# Editing an antibody Fv against a TusA-like sulfurtransferase

The site on this gammaproteobacterial TusA-like sulfurtransferase posed a mixed chemical problem. Its largely helical surface set leucines, a proline and a phenylalanine beside arginines and acidic residues, so a binder had to cover nonpolar groups while accommodating charges of both signs.

Target: MIETLTCDAELDARGLNCPLPLLKAKMELNRLASGAVLKVIATDAGSQRDFSTFARLSGHTLLHETAESGTYTYWLRKA

Starting Fv: VH: EVQLVESGGGLVQPGGSLRLSCAASEFSISLSDMSWVRQAPGKGLEWVSVIYPFGGTEYADSVKGRFTISRDNSKNTLYLQMNSLRAEDTGVYYCARADSGRFDYWGQGTLVTVSS VL: DIQMTQSPSSLSASVGDRVTITCQASQDVRKFLNWYQQKPGKAPKLLIFDASNLQTGVPSRFSASGSGTDFTFTISSLQPEDIATYYCHQDWDAPWTFGQGTRLEIK

Here is the predicted structure of the unmutated complex.
């Protein structure tokens, strides 16, 4: 299962309201080398739209996302 | 309480320019999606533009290349620079805060009339 | 772009009636669908967000449901003060788009 997997860094943004999961993820991505993968865990449903929009506008790749019991997880590859 | 107050509307000829302002109070615009929504007389609502907390912007196709959304966080003020105005840009322009995309607070609107 | 088709474009109903308005998205918007009320000369007012959540201070006769592409808004017992135009709005993907509006009148 390729989509479950490897990441170079992890950000726990559970309990944070939008836009904080995204803004913190942007900060973490700035610290990573091109091609590195950041895993982000969030609980605000609005993060789904935030990360979709950010990936499209930034050029980072949203490799995979999951939504399970109010927990939303994103794997973003730094452009 | 959250307040949004628009200003800068008026009568302008086709091809002209206007700059709309929206002064916000009781929240920081730098941490919200901030948007302009317009309404032509007797018509429905049309989203115009948004500026995101991370600095990205998006525009309706009808205004791309002519309108620019911006903000001054030190003044807690949102702007819409409108260039090359056309008759179809006539309407009431609302400033709105998007709490996770939904417009939970709206200003009272400022009227823009584009007419010769 | 995601088109929002609202139905009906206008309707007339009696006080006490159940009123239903539908909204269809041209693409999946998940639950990112909101409903607004606008009275003449006023700014729109948010009634329902995220498809089904009632905004604070909104009377319980208002409700909504749906996900994906098909959404429904209901007034369980129409009151005279509910005369307004109602809009659905998707905020999943820009350009964010509104339905054409439904003008509601008391007959």
């Amino acid at each position: 299962m390729i989509e479950t997997l490897t990441c170079d860094a992890e950000l726990d943004a559970r309990g944070l309201n939008c836009p904080l999961p995204l803004l913190k993820a942007k900060m973490e991505l700035n610290r990573l080398a091109s091609g590195a993968v950041l895993k982000v865990i969030a609980t605000d449903a609005g993060s789904q739209r935030d990360f979709s929009t950010f990936a499209r506008l930034s050029g980072h790749t949203l490799l995979h996302e999951t939504a399970e019991s109010g927990t939303y997880t994103y794997w973003l590859r730094k452009a | 309480e959250v307040q949004l107050v628009e200003s800068g509307g008026g009568l302008v000829q086709p091809g002209g320019s206007l700059r709309l302002s929206c002064a916000a109070s009781e929240f920081s615009i730098s941490l919200s999606d901030m948007s302009w929504v317009r309404q032509a007389p007797g018509k429905g609502l049309e989203w115009v533009s948004v500026i995101y907390p991370f600095g990205g912007t998006e525009y309706a196709d009808s205004v791309k290349g002519r309108f620019t959304i911006s903000r001054d966080n030190s003044k807690n003020t949102l702007y819409l620079q409108m260039n090359s105005l056309r008759a179809e840009d006539t309407g009431v322009y609302y400033c709105a805060r998007a709490d996770s995309g939904r417009f939970d607070y709206w200003g009272q609107g400022t009227l823009v009339t584009v007419s010769s | 772009d995601i088109q929002m088709t609202q139905s009906p474009s206008s309707l007339s109903a009696s006080v006490g009636d159940r009123v239903t308005i539908t909204c269809q998205a041209s693409q999946d918007v998940r639950k990112f669908l909101n409903w607004y009320q606008q009275k003449p000369g006023k700014a729109p007012k948010l009634l329902i967000f995220d498809a089904s959540n009632l905004q604070t201070g909104v009377p319980s006769r208002f409700s909504a449901s749906g996900s994906g592409t098909d959404f429904t808004f209901t007034i369980s017992s129409l009151q005279p003060e509910d005369i307004a135009t109602y809009y659905c709005h998707q905020d999943w993907d820009a350009p964010w788009t509104f339905g054409q509006g439904t003008r509601l009148e008391i007959k």

All structures and all changes in binding reported here were computational estimates, not measurements. H: and L: mark the binder's heavy and light chains, target residues carry no prefix, and numbering is sequential along each chain. Each round was built on the reference, the best design up to that point.

## Round 1: H:D33Y/H:G56E/H:R102Y

Versus the starting design, this variant was predicted to be the stronger binder and became the reference. In CDR-H1, H:Asp33 had formed a salt bridge with Arg49 but sat near the like-charged Asp50. H:Tyr33 lay against Pro19 and Asp50 and hydrogen-bonded to the latter, plausibly replacing repulsion with attraction.

H:Glu56 rested on Leu57, which glycine had only grazed, and L:Asp91 gained a backbone hydrogen bond to Arg49. Position H:102 made no lasting contact before or after. No edit could be credited alone.

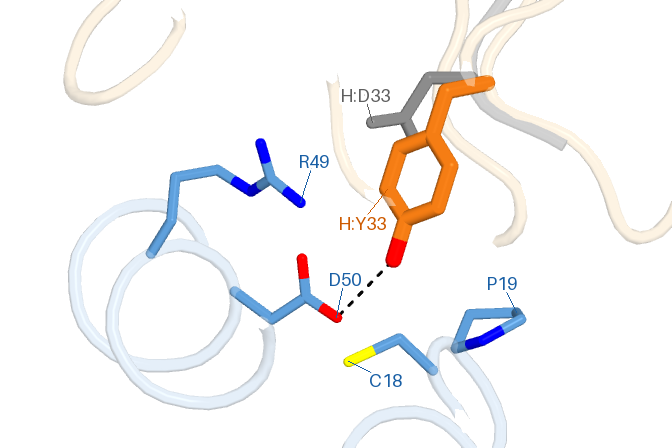
H:D33Y near Cys18, Pro19, Arg49 and Asp50, with the old side chain gray, the new one orange and target residues blue. The close-ups each come from a single predicted structure, whose polar contacts are dashed; the description keeps to bonds found in a majority of the models.

## Round 2: H:E56Q/H:G101L/L:R30Q/L:D91Y

For these edits, the model expected binding to fall sharply, and they were dropped. The variant could not be placed reliably. It lacked the charges behind the salt bridges from L:Arg30 to Glu65 and from L:Asp91 to Arg49, a likely cost. Leucine at H:101 also added bulk beside Arg49.

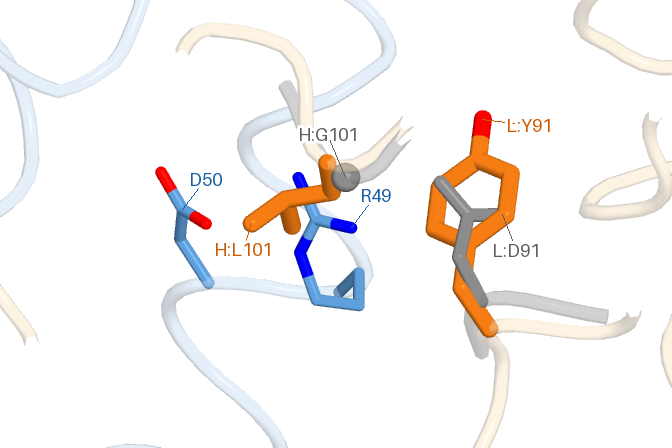
L:D91Y and H:G101L near Arg49 and Asp50, overlaid on the reference pose.

## Round 3: H:Y33G/L:D93V

Swapped into the reference, this pair severely impaired predicted binding and was discarded. No dependable pose emerged. Glycine removed the ring that had covered Pro19 and bonded to Asp50, while valine could not reproduce the salt bridge from L:Asp93 to Arg56. Either loss could have mattered.

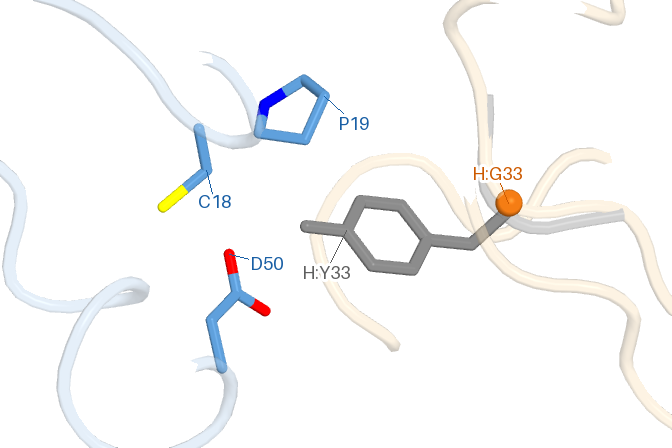
H:Y33G near Cys18, Pro19 and Asp50, overlaid on the reference pose.

## Round 4: H:L31F/H:P53I/H:S100K/L:W96I

Versus the reference, this variant was probably the weaker binder and was set aside. H:Phe31 made firmer contact with Leu23, and H:Ile53 kept the proline's contacts with Pro19 and Leu23. However, H:Lys100 lost the serine's backbone hydrogen bond to Arg49 and brought a possibly unwelcome positive charge near it.

L:Ile96 gave up a faint Arg49 contact, H:Tyr33 left Pro19, and both H:Phe54 and H:Glu58 left Leu57.

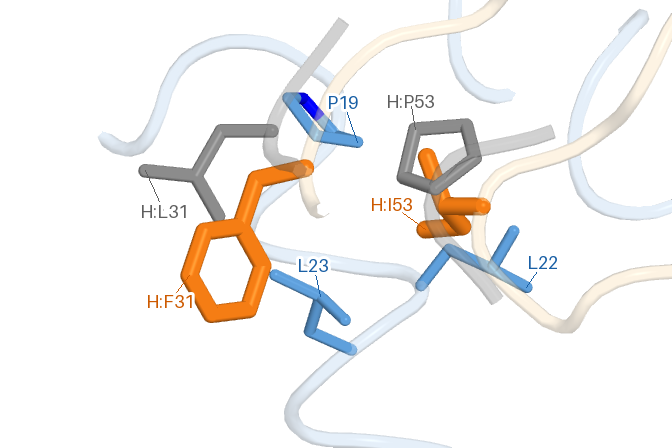
H:P53I and H:L31F near Pro19, Leu22 and Leu23.

## Round 5: H:L31V/L:D93Y

For this pair, the model expected binding to fall, so the reference stood. H:Val31, like the leucine, only brushed Pro19 and Leu23. In CDR-L3, L:Tyr93 lay along Arg56 and hydrogen-bonded to it, but a neutral ring may have been a poor exchange for the aspartate's salt bridge.

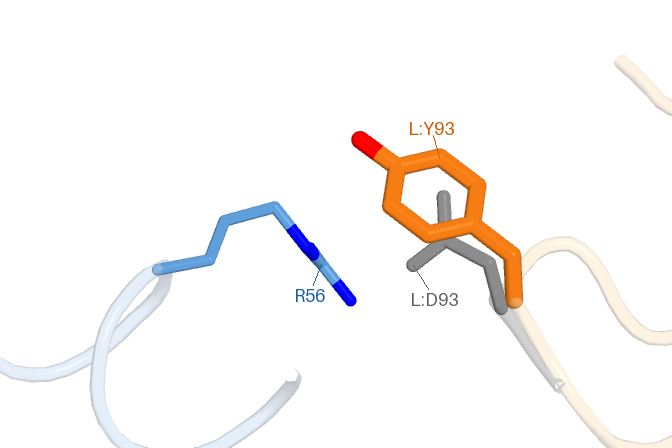
L:D93Y beside Arg56.

## Round 6: H:F54A/H:E58V/H:S100D/L:W92Y

These edits greatly weakened modelled binding and were not kept. The pose was too uncertain to read. H:Phe54 had covered Leu22, Lys26, Phe54 and Leu57, a surface that alanine was presumably too small to span. The variant also gave up the acid paired with Arg56 at H:58, put an acid at H:100, and shrank the L:92 ring that had lain across Gln48, Arg49 and Ser52.

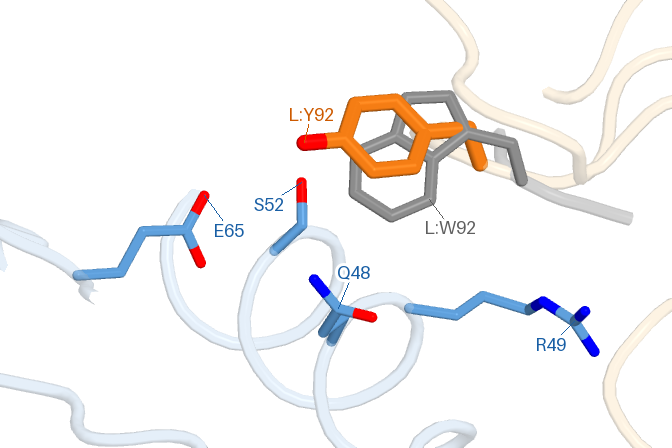
L:W92Y near Gln48, Arg49, Ser52 and Glu65.

## Round 7: H:L31Q/H:S100A/L:D93W

This variant probably bound less well than the reference, which was retained. H:Ala100 preserved the backbone hydrogen bond to Arg49, and H:Gln31 stayed peripheral. L:Trp93 rested against Ser52 and Arg56 without a salt bridge. As in round 5, aromatic contact seemed not to replace charge pairing, though the accompanying edits left the cause open.

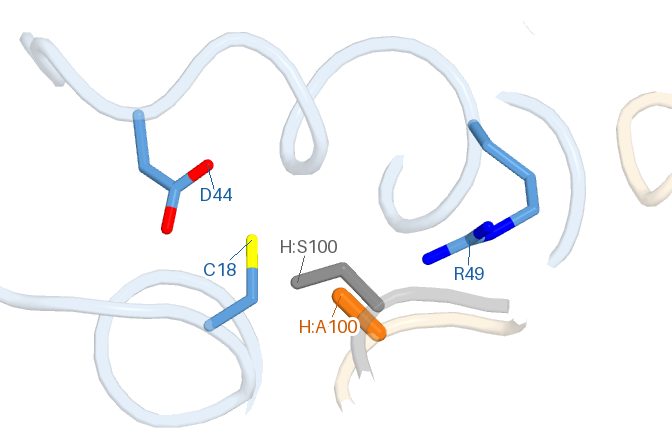
H:S100A near Cys18, Asp44 and Arg49.

## Round 8: H:P53I/L:W92Y/L:D93E

Here the model expected a steep fall in binding, and the edits were dropped. L:Tyr92 and L:Glu93 both lost steady contact with the target, although each preserved the chemical class of the residue it replaced. H:Ile53 only skimmed Pro19, Leu22 and Leu23, and H:Tyr33 lost its packing against Pro19 and Asp50. New Arg49 contacts from H:Tyr102 and L:Asp50 apparently did not compensate.

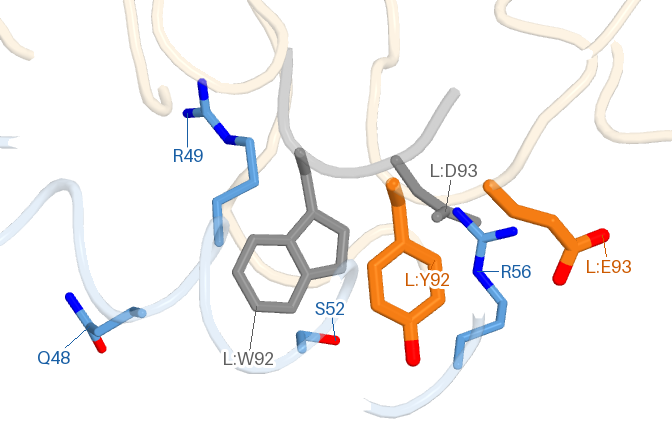
L:W92Y and L:D93E near Gln48, Arg49, Ser52 and Arg56.

## Round 9: H:L31K/H:E58Y/L:W96F

Introduced into the reference, these edits badly impaired predicted binding and were discarded. No trustworthy placement was found. H:Tyr58 removed the charge that had paired with Arg56, and H:Lys31 put a charge near the nonpolar Pro19 and Leu23. Both were plausible liabilities, whereas L:Trp96 had made only slight contact with Arg49.

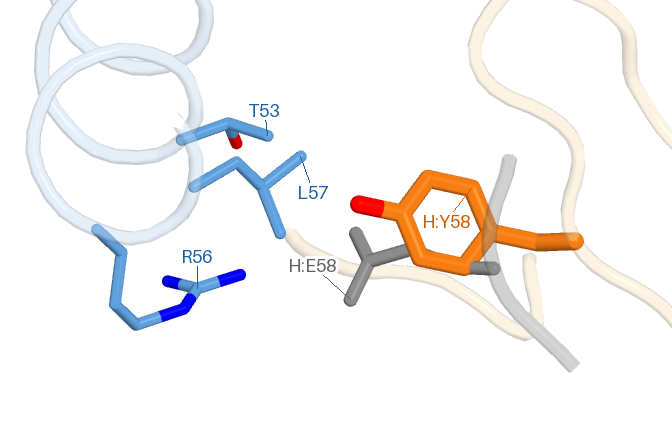
H:E58Y near Thr53, Arg56 and Leu57.

## Round 10: H:D99K/H:G101V

Versus the reference, this CDR-H3 variant was probably the stronger binder, and it took over that role. H:Val101 pressed against Arg49, which glycine had scarcely reached, and L:Trp96 now did so too. Enclosing more of the arginine's long side chain may have helped. H:Lys99 merely grazed Cys18, where the aspartate had made no steady contact, so contacts said little about the charge reversal.

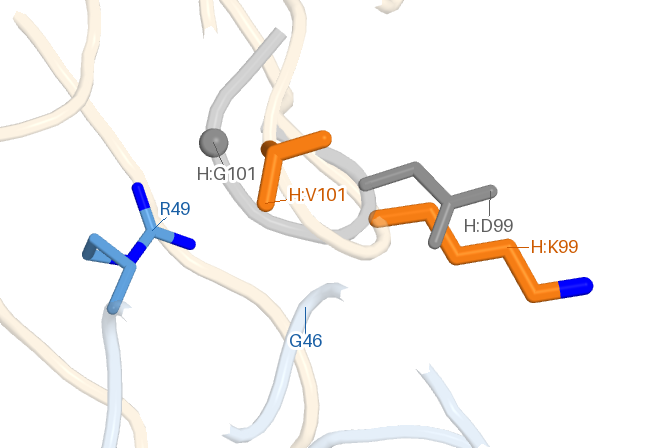
H:G101V and H:D99K near Gly46 and Arg49.

## Round 11: H:P53M/L:W92E/L:D93E

For this set, the model expected binding to drop steeply, and it was not carried forward. The pose shifted, and neither glutamate held on to the target. Their charges offered no apparent substitute for the tryptophan's broad face or the aspartate's link to Arg56. H:Met53 traded Leu23 for Leu22, while H:Phe54 gained contact with Leu23 and Lys26 but lost its backbone hydrogen bond to Lys26.

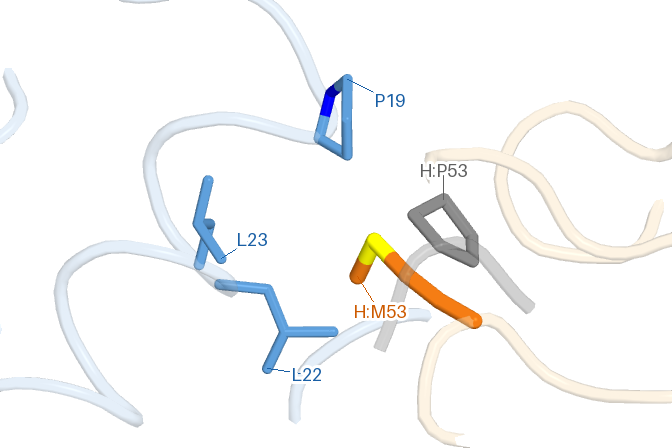
H:P53M near Pro19, Leu22 and Leu23.

## Round 12: H:Y33W/H:P53V/H:S100Y/L:R30Y

These edits sharply reduced computed binding, leaving the reference unchanged. H:Trp33 lay against Arg49, Asp50 and Thr53 but lacked the tyrosine's hydrogen bond to Asp50. In CDR-L1, L:Tyr30 lost the arginine's bonds to Gln48 and Glu65. H:Tyr100 bonded to the Gly46 backbone in place of Arg49, while H:Val53 kept the proline's contacts. The lost polar pairings were the likeliest explanation.

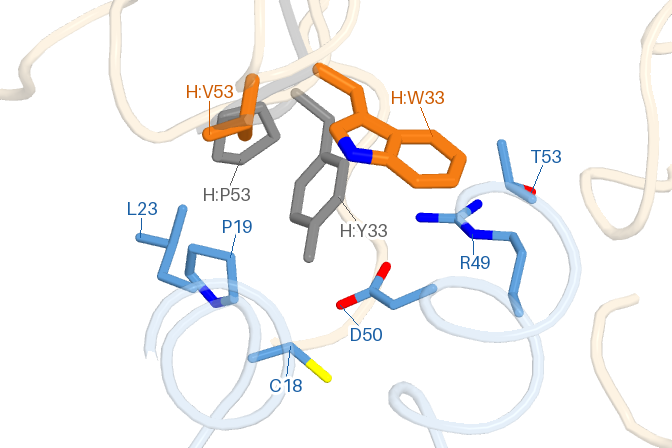
H:Y33W and H:P53V near Pro19, Leu23, Arg49, Asp50 and Thr53.

## Round 13: H:P53E/H:E58M/H:S100F

This variant was probably a far weaker binder than the reference and was set aside. Its position on the target was unresolved. H:Glu53 introduced a charge where proline had met Pro19 and Leu23, H:Met58 could not form a salt bridge with Arg56, and H:Phe100 may have crowded Arg49.

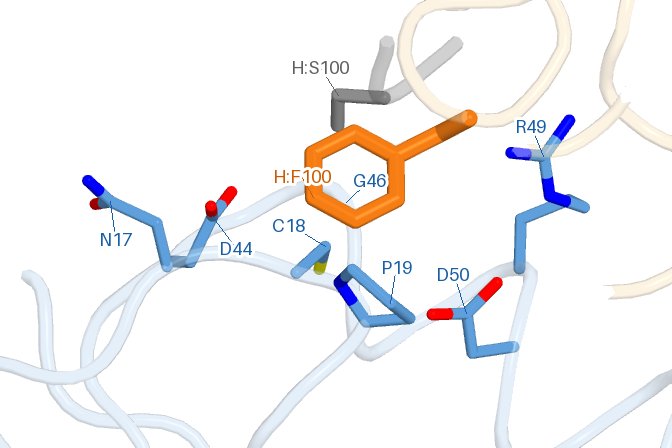
H:S100F near Asp44, Gly46, Arg49 and Asp50, overlaid on the reference pose.

## Round 14: H:L31F/H:Y52R/H:F54M/H:S100G

The model expected binding to fall markedly with these edits, and none was kept. In CDR-H2, H:Arg52 retained the tyrosine's Thr53 contact but lost Leu57 and approached Arg56, suggesting repulsion. H:Met54 touched Leu22, Leu23 and Lys26 but no longer Phe54 or Leu57. H:Gly100 kept the backbone bond to Arg49, and H:Phe31 only brushed Pro19.

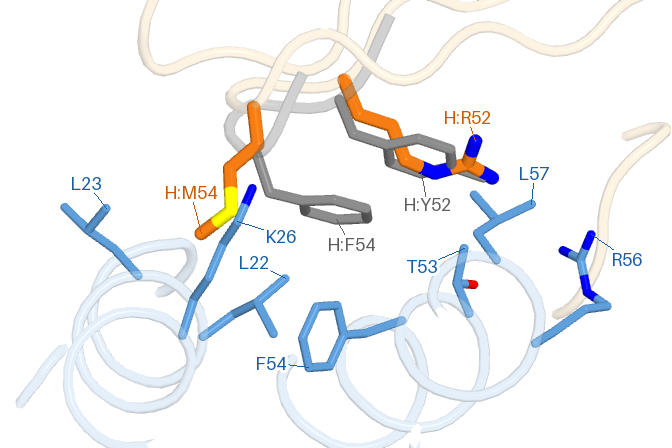
H:F54M and H:Y52R near Leu22, Lys26, Thr53, Phe54, Arg56 and Leu57.

## Round 15: H:P53V/H:E58D/H:V101G/L:L33V

Swapped into the reference, these edits boosted predicted binding and were carried forward. H:Asp58 kept the Arg56 salt bridge while leaving Leu57. H:Val53 touched Pro19 but not Leu23, which H:Phe54 took up along with Lys26. H:Ser100 gained a hydrogen bond to the Gly46 backbone, perhaps helped by the flexibility of the restored H:Gly101.

Against this, contact from H:101 to Arg49 faded, H:Tyr33 lost its packing against Asp50, and H:Phe54 and L:Asp91 lost backbone hydrogen bonds. L:Val33 made no steady contact. These trades did not clearly explain the gain, but they suggested that valine at H:101 was dispensable.

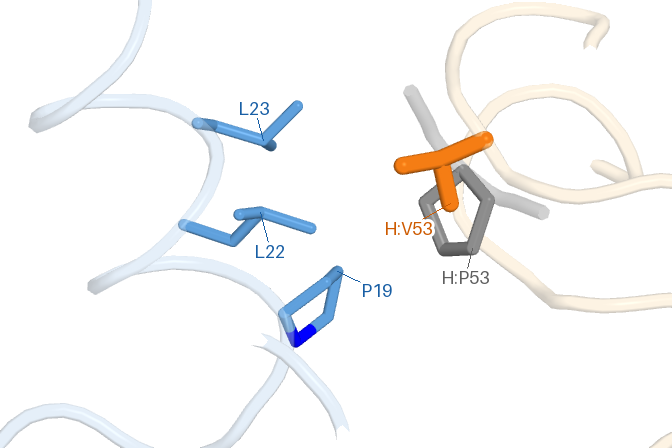
H:P53V near Pro19, Leu22 and Leu23.

## Round 16: H:S100W/L:F32D/L:D50W/L:D91Q

Versus the reference, this variant probably bound far more weakly and was dropped. No reliable complex was obtained. Every replaced residue had engaged Arg49: L:Asp50 and L:Asp91 through salt bridges, L:Phe32 through its ring, and H:Ser100 through hydrogen bonding and close contact. The edits likely dismantled the arginine's pocket.

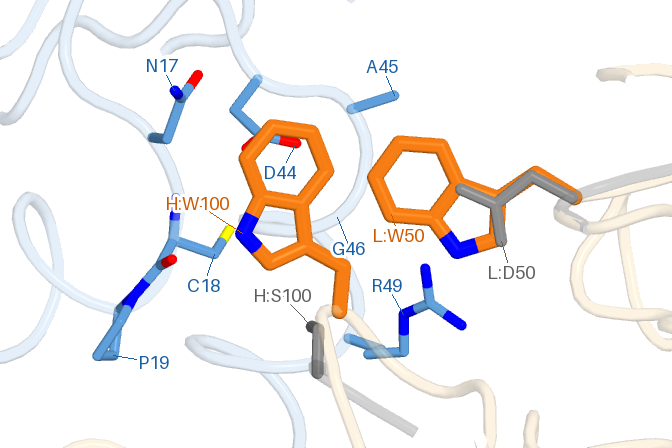
H:S100W and L:D50W near Asp44, Ala45, Gly46 and Arg49, overlaid on the reference pose.

## Round 17: H:G101S/L:W92L

For this pair, the model expected a large fall in binding, so the reference stood. H:Ser101 added a hydrogen bond to Arg49, but L:Leu92 lost the tryptophan's contacts with Gln48 and Arg49, and L:Phe32 left Ala45. As with tyrosine and glutamate at L:92, the smaller side chain seemed unable to replace the indole.

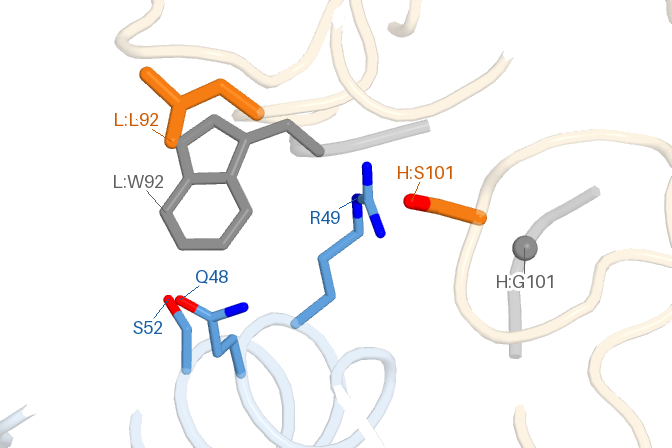
L:W92L and H:G101S near Gln48, Arg49 and Ser52.

## The final design

The round 15 design was the best overall, with a confidently modelled interface and far stronger predicted binding than the start. It carried H:D33Y/H:P53V/H:G56E/H:E58D/H:D99K/H:R102Y/L:L33V.

Final Fv: VH: EVQLVESGGGLVQPGGSLRLSCAASEFSISLSYMSWVRQAPGKGLEWVSVIYVFGETDYADSVKGRFTISRDNSKNTLYLQMNSLRAEDTGVYYCARAKSGYFDYWGQGTLVTVSS VL: DIQMTQSPSSLSASVGDRVTITCQASQDVRKFVNWYQQKPGKAPKLLIFDASNLQTGVPSRFSASGSGTDFTFTISSLQPEDIATYYCHQDWDAPWTFGQGTRLEIK

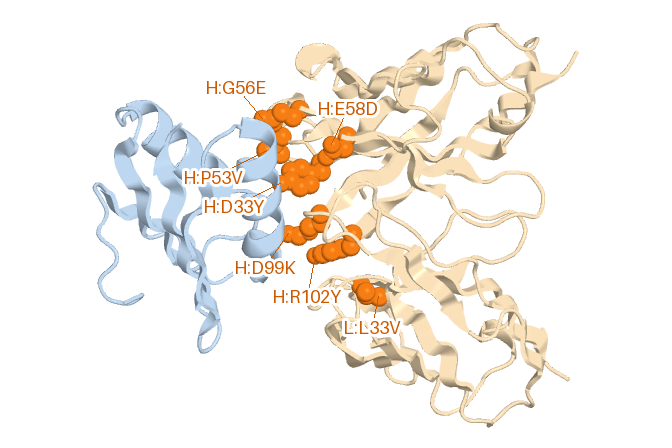
The final complex, with the target pale blue, the binder pale orange and side chains differing from the start as orange spheres.

## What this target wants from a binder

Every round combined edits, so preferences at single positions remained inferences. The predictions favored enclosing Arg49 with acids at L:50 and L:91, aromatic rings at L:Phe32 and L:Trp92, and a small hydrogen-bonding serine at H:100. Nearby, they favored H:Tyr33 bonded to Asp50, an acid at H:58 for Arg56, and L:Arg30 for Gln48 and Glu65. Aspartate at L:93 also fared better than its replacements, although its Arg56 bridge was not among the final contacts.

On the nonpolar side, the predictions favored H:Phe54 over Leu22, Leu23 and Phe54, a compact residue at H:53 against Pro19, and H:Tyr52 with H:Glu56 against Leu57. They argued against shrinking L:Trp92 or H:Phe54, enlarging H:Ser100, placing a positive charge beside Arg56, and exchanging salt bridges for neutral bulk.